Mutating a minibinder against a DUF4157 domain protein

The target is a DUF4157 domain-containing protein from Bacteroidota: MKKVTIKENALVAKIAARVLKTDRVAIVFSRTIYLHHVSTKDFLRNTKWVLHELKHVQQYETVGTILFILRYSLLSLKYGYNNNPYELAACAAEQEDTLLNDYTLVY

The starting design is a 64-residue minibinder: PLFAADADDPAGGRYRAANPAELLFALVQKAVRKKNGPKAEPTVKEVIEYTLKYLREILEIINQ

In silico complex, binder last:
Amino acid sequence: MKKVTIKENALVAKIAARVLKTDRVAIVFSRTIYLHHVSTKDFLRNTKWVLHELKHVQQYETVGTILFILRYSLLSLKYGYNNNPYELAACAAEQEDTLLNDYTLVY
Amino acid sequence: PLFAADADDPAGGRYRAANPAELLFALVQKAVRKKNGPKAEPTVKEVIEYTLKYLREILEIINQ
Repeated sequence: MKKVTIKENALVAKIAARVLKTDRVAIVFSRTIYLHHVSTKDFLRNTKWVLHELKHVQQYETVGTILFILRYSLLSLKYGYNNNPYELAACAAEQEDTLLNDYTLVY
Repeated sequence: PLFAADADDPAGGRYRAANPAELLFALVQKAVRKKNGPKAEPTVKEVIEYTLKYLREILEIINQ
């Protein structure tokens, strides 16, 4: 079982919330999910949100952290955010709960 | 900005699923537009250079 760490009240998630102009944020770096303005309990209750972030964890593992970030950014430049294949895959993962079987959440 | 989640959590308020590439690209766009004007878009070279710069800064934050 692969481990994914959840951290509440994370500075990086607060920065993401300010930059993206939103109140509640979950953001993934490698195998860590950083939360801002949402408790771990409330995050875990939202299964679609959890699956979305676990897909990003899987993408990081498959591609590698630096290469995934660069590919995502270049694909967003070419196709726009809404048509980015990695983001579309994360949205599609919300419909399938098999990722919950691949990861152990640690917090 | 992407609407990563449909906000279908009836117990929570609005929330945002964000990934680090989305954050970093937003920062790159802001830097390029501040330097070159509000409609400027980053070149491939600018995306690579600024993304790596900001990623290093973010990694320092999360590794403290």

Every structure and every change in binding described here comes from prediction, not measurement.

The first variant, I48->Y, is probably as good a binder as the starting design. In the binder's second helix, I48 only grazes the target's L70, while tyrosine rests against it. The fuller contact brings no evident benefit, so the starting design remains the parent sequence.

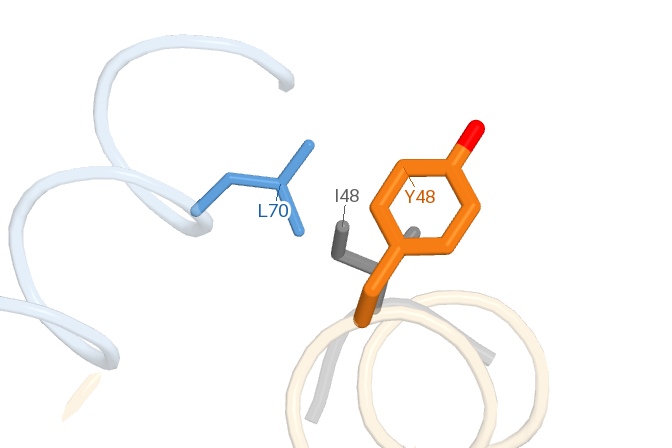
I48->Y beside the target's L70, with the old side chain in gray, the new one in orange and target residues in blue. Dashes in these pictures mark polar contacts in a single prediction; the text follows the consensus of the predictions, so the two can differ.

Introduced together, A4->K and Y15->W produce no net change in predicted binding. In the binder's first strand, K4 hydrogen bonds to the target's H52 and forms a salt bridge with E94, where alanine made no lasting contact. In the second strand, W15 keeps tyrosine's contact with the target's W49 but gives up R24 and N46. A gain may be offsetting a loss, or neither may matter much. Neither mutation is kept.

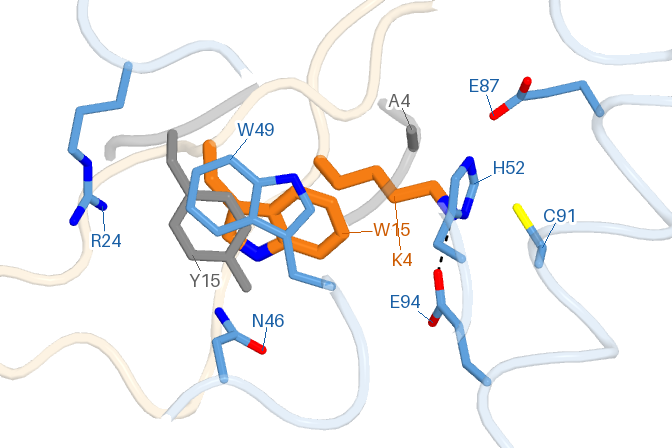
A4->K and Y15->W with target residues including R24, N46, W49, H52 and E94.

If the binder takes on A21->V and F25->S, its engagement with the target will likely be enhanced. Both sit in its first helix. A21 touched only the target's Y72, whereas valine also reaches I69 and S73. Serine surrenders the contacts F25 made with the target's S76 and L77. The extra nonpolar surface at 21 is a tempting explanation, but this variant cannot separate the mutations. Both enter the parent sequence.

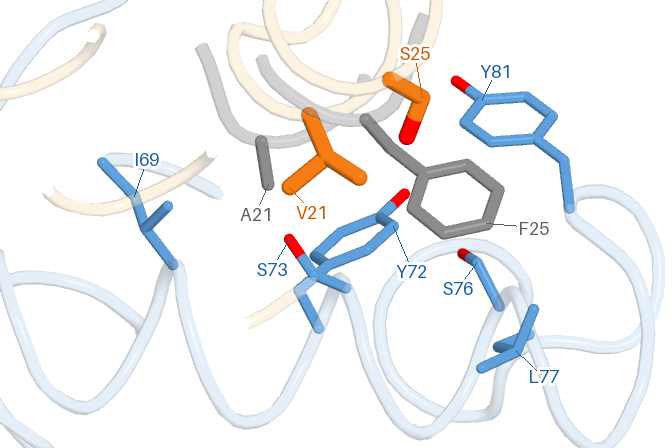
A21->V and F25->S near the target's I69, Y72, S73, S76 and L77.

Grafting V21->L and L55->K onto the parent sequence greatly loosens its predicted grip. The binder can no longer be placed reliably on the target, so there are no new contacts to read. Leucine may crowd the space valine filled by the target's I69, Y72 and S73. Lysine, in the second helix, puts a charge where L55 met the target's greasy I66 and I69. Either could be responsible, and both are dropped.

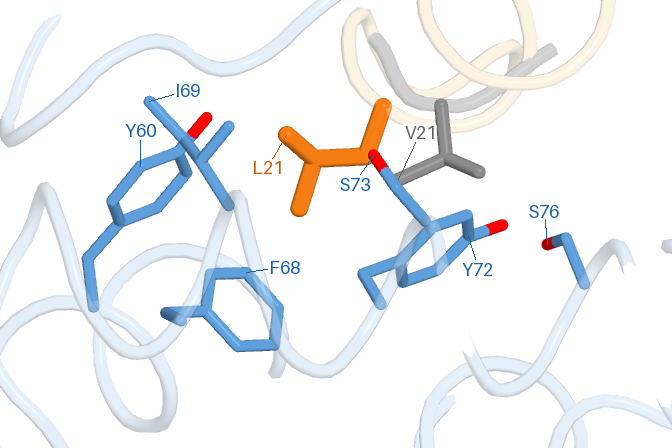
V21->L among target residues including I69, Y72 and S73.

Versus the parent sequence, the Y15->R variant is probably the weaker binder. Tyrosine lies against the target's R24, V38 and W49, while arginine merely brushes R24. The binder's F3 also loses the target's K48, W49 and H52. A flexible cation seems a poor substitute for a flat ring here, especially beside another arginine. Y15 stays.

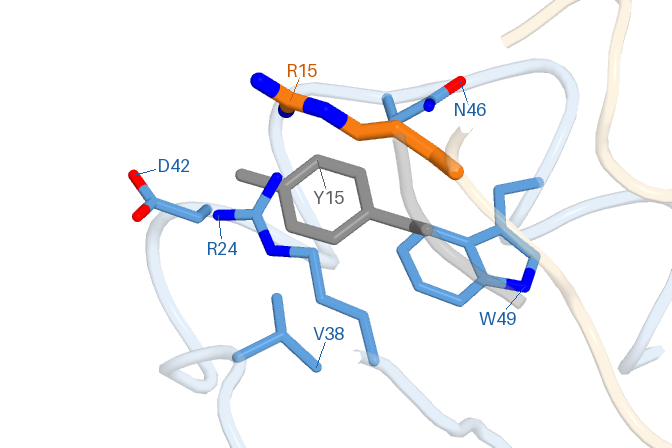
Y15->R with the target's R24, V38, D42, N46 and W49.

Introduced alone, V21->A produces a predicted loss in binding. Alanine holds on to the target's Y72 but no longer reaches I69 or S73, and the binder's F3 again loses contacts. Since S25 is still present, this shows that valine contributes in this background, plausibly by filling space against the target's helix. The parent sequence keeps V21.

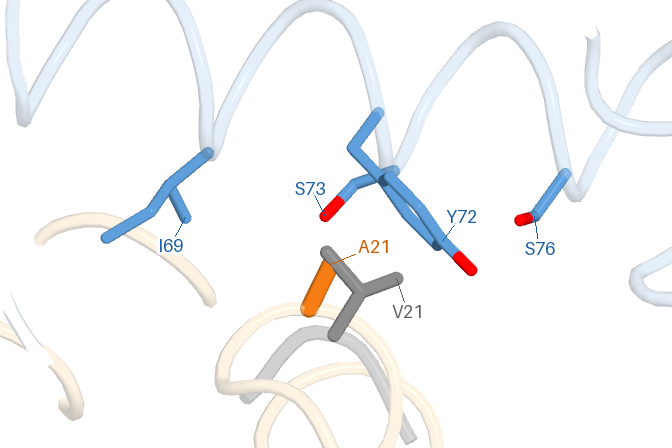
V21->A facing the target's I69, Y72, S73 and S76.

With P20->L, the binder's engagement will likely be enhanced. This position opens the first helix, just after the second strand. Proline touched the target's I27, V28 and F29, and leucine retains only I27 and F29, while the binder's E22 gains a hydrogen bond to the target's Y81. The contacts do not clearly explain the improvement. Removing proline's ring frees the backbone and supplies an amide hydrogen, which may help this junction settle. L20 joins the parent sequence.

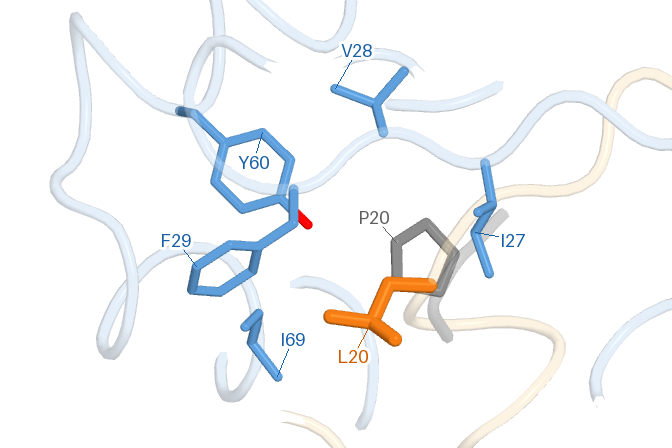
P20->L beside the target's I27, V28, F29, Y60 and I69.

Adding E41->R leaves the predicted grip unchanged. The glutamate, in the loop between the binder's helices, has no persistent contact, and arginine reaches out to hydrogen bond with the backbone of the target's L77. Such a bond at the rim probably has to compete with water and earns little. The mutation is not carried forward.

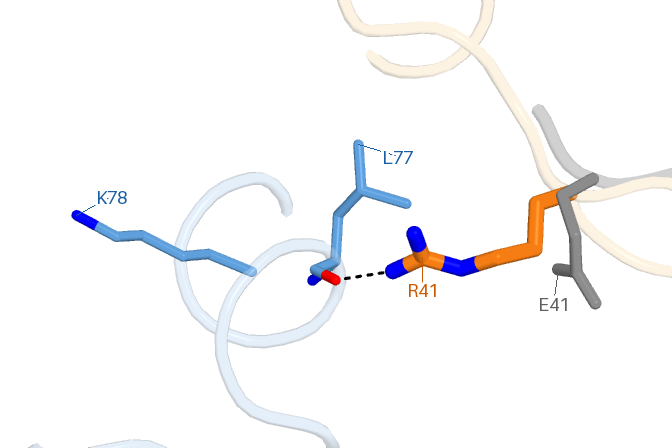
E41->R near the target's L77 and K78.

The next variant tries V21->A again, now alongside L20, and is probably a far stronger binder than the parent sequence. Alanine loses the target's S73 but keeps I69 and Y72, and its backbone hydrogen bonds to Y60. The binder's A18 gains a contact with the target's I27 and a backbone pairing with V28, although N19 lets go of H56 and Y72.

The same mutation was unfavorable when position 20 was proline. A reasonable inference is that with leucine there, a smaller neighbor lets the junction sit closer and extend its pairing with the target's strand. A21 is adopted.

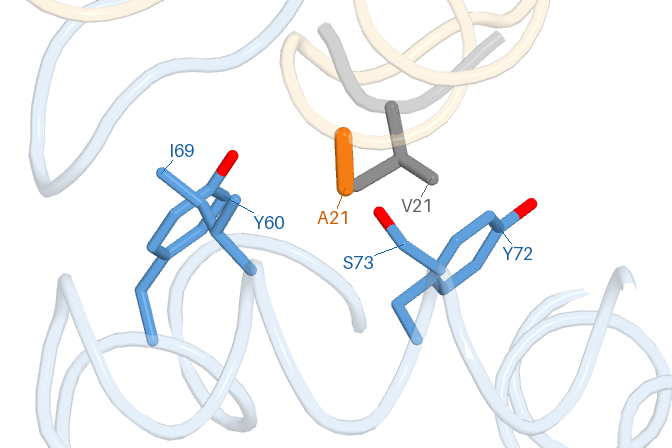
V21->A with the target's Y60, I69, Y72 and S73.

Together, R16->H and S25->F produce a predicted gain in binding. In the second strand, histidine preserves arginine's backbone bonds to the target's R24, A26 and W49 and its contacts with the target's L20 and T22, losing only V25. Phenylalanine trades serine's hydrogen bond to the target's S73 for a broad contact with S73, S76 and L77. Covering that surface could help, as could removing a positive charge near the target's R24, but neither mutation is tested alone. Both are kept.

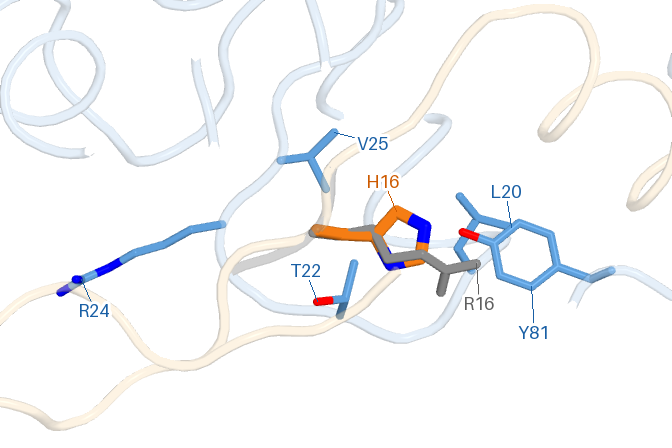
R16->H near the target's L20, T22, R24, V25 and Y81.

If the binder takes on N19->M, its engagement will likely be severely impaired. At the end of the second strand, asparagine touches the target's H56 and hydrogen bonds to Y60. Methionine touches both and adds F68 and Y72, but that hydrogen bond disappears, as do those from the backbone of the binder's L20 and A21 to Y60. Extra nonpolar contact apparently cannot replace this polar network, so N19 stays.

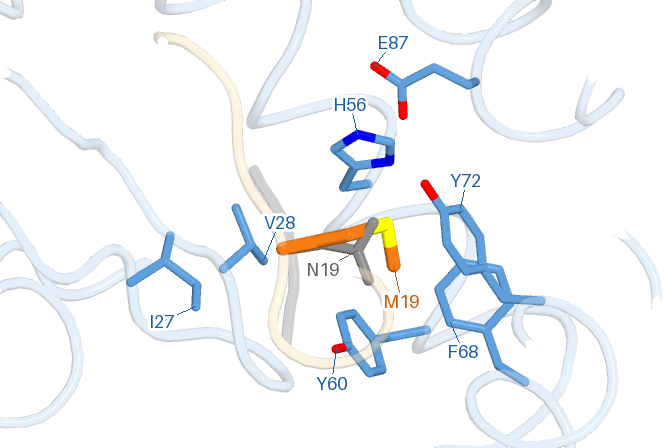
N19->M among target residues including H56, Y60, F68 and Y72.

Grafting I48->V onto the parent sequence leaves its modelled grip about the same. Valine, like isoleucine, only skims the target's L70. With both a larger and a smaller residue making little difference, this position looks peripheral. I48 is retained.

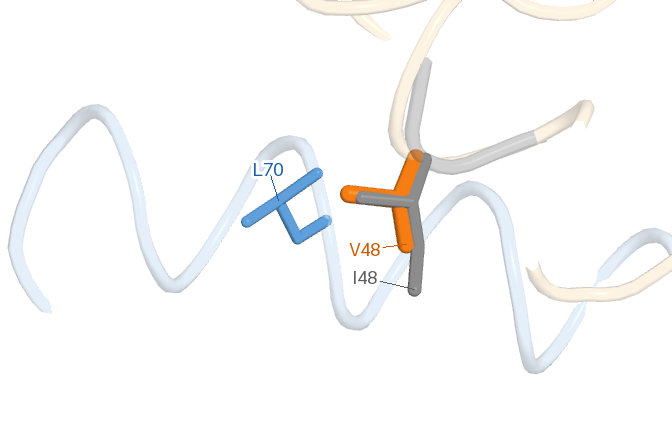
I48->V beside the target's L70.

Versus the parent sequence, the T43->I variant is probably a much weaker binder. Threonine makes only glancing contact with the target's L77, yet with isoleucine no dependable binding arrangement emerges. The contacts do not account for this. T43 comes just before the second helix, where a threonine hydroxyl often caps the backbone, so the damage may be to the binder's own fold. The mutation is discarded.

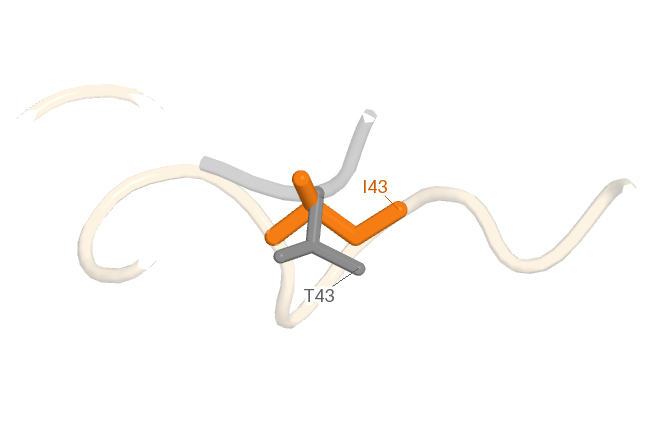
T43->I, with no target residue close enough to be drawn.

Introducing L20->Y into the binder produces a large predicted loss in binding. Tyrosine keeps leucine's contact with the target's F29 and its backbone bonds to V28 and Y60, and also reaches V12 and I69. Meanwhile the binder's N19 loses packing against Y60, and its D9 loses a salt bridge with the target's R24. The contacts explain so large a drop only weakly, but a bulky ring with a hydroxyl may fit badly in this nonpolar space. Leucine stays.

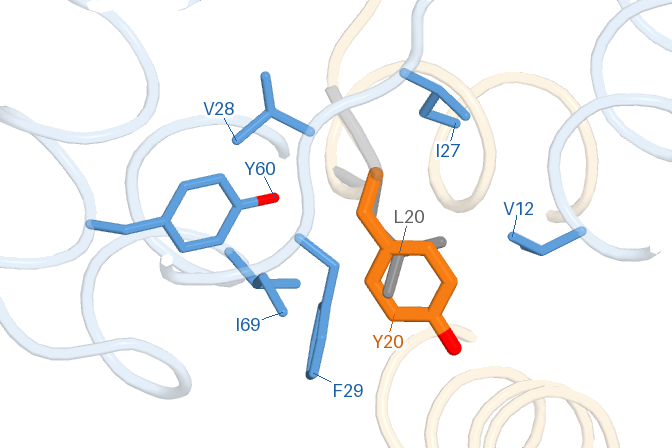
L20->Y among the target's V12, I27, V28, F29, Y60 and I69.

With A18->L and A21->K, engagement will likely be badly impaired. In the second strand, L18 turns to the target's L20 and V25 and still pairs with A26, but loses alanine's contact with I27 and its backbone bonds to V28 and E53. K21 gains a hydrogen bond to the target's H56 and a salt bridge with E87, while losing I69 and the backbone bond to Y60. The larger side chains seem to displace the junction, though the blame cannot be divided. Both alanines remain.

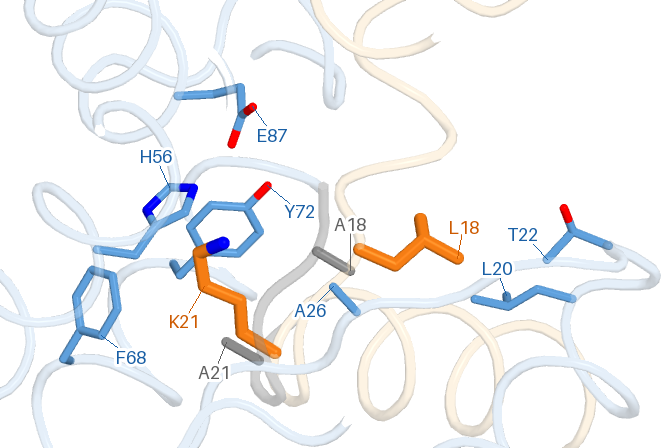
A18->L and A21->K with target residues including L20, A26, H56, Y72 and E87.

Grafting P1->N and F3->P onto the parent sequence leaves its predicted grip unchanged. In the first strand, P1 rested on the target's H52 and F3 on W49. N1 finds no regular partner, and P3 only brushes the target's N82. The N-terminal contacts therefore appear dispensable, and the mutations are not kept.

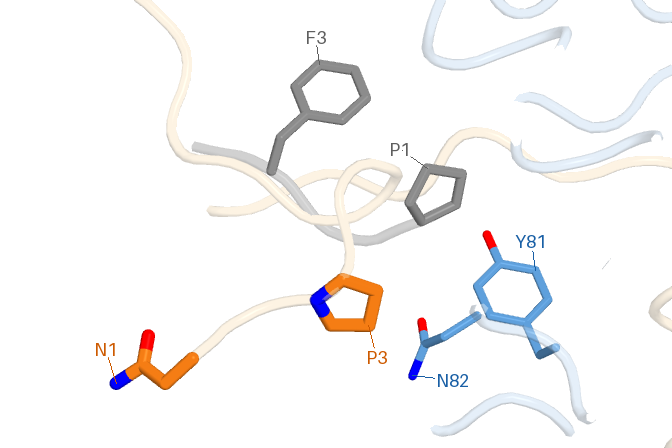
P1->N and F3->P near the target's Y81 and N82, with the old binder laid onto the new pose.

The best design overall is the one that emerged from R16->H and S25->F: PLFAADADDPAGGRYHAANLAELLFALVQKAVRKKNGPKAEPTVKEVIEYTLKYLREILEIINQ

It is predicted to bind far better than the starting design, with a confidently modelled interface. Because positions 21 and 25 returned to their original residues, it differs only by R16->H and P20->L.

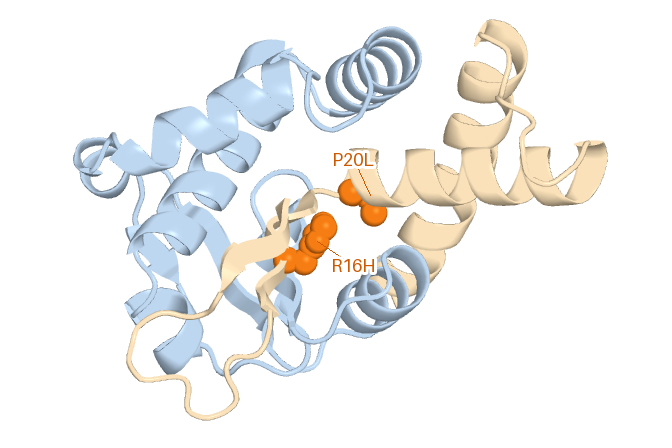
The final complex, with the target in pale blue, the binder in pale orange and side chains that differ from the start as orange spheres.

The predictions favor a binder that pairs its strand with the target's strand and then turns tightly into a helix. The backbones of binder residues 16, 18 and 20 bond with the target's R24, A26 and V28, while binder residues 19 to 21 hydrogen bond to Y60. The preferred combination is alanine at 18, a short polar asparagine at 19, leucine at 20 and alanine at 21, where the best size depends on the residue at 20. Just ahead of these, an aromatic at 15 suits the target's W49.

Around that junction, the models favor nonpolar coverage. The binder's L23 and L27 meet the target's V19, F25 covers S73 to L77, L24 and L55 meet I69, and L59 and I62 meet F29, although none of these was tested singly. Binder positions 1, 3, 41 and 48 look tolerant, and added polar contacts at the rim bring no clear predicted gain. The changes to avoid are arginine at 15, methionine at 19, tyrosine at 20 and isoleucine at 43. Large residues at 18 or 21 and a charge at 55 are also suspect, though they appeared only in paired mutations.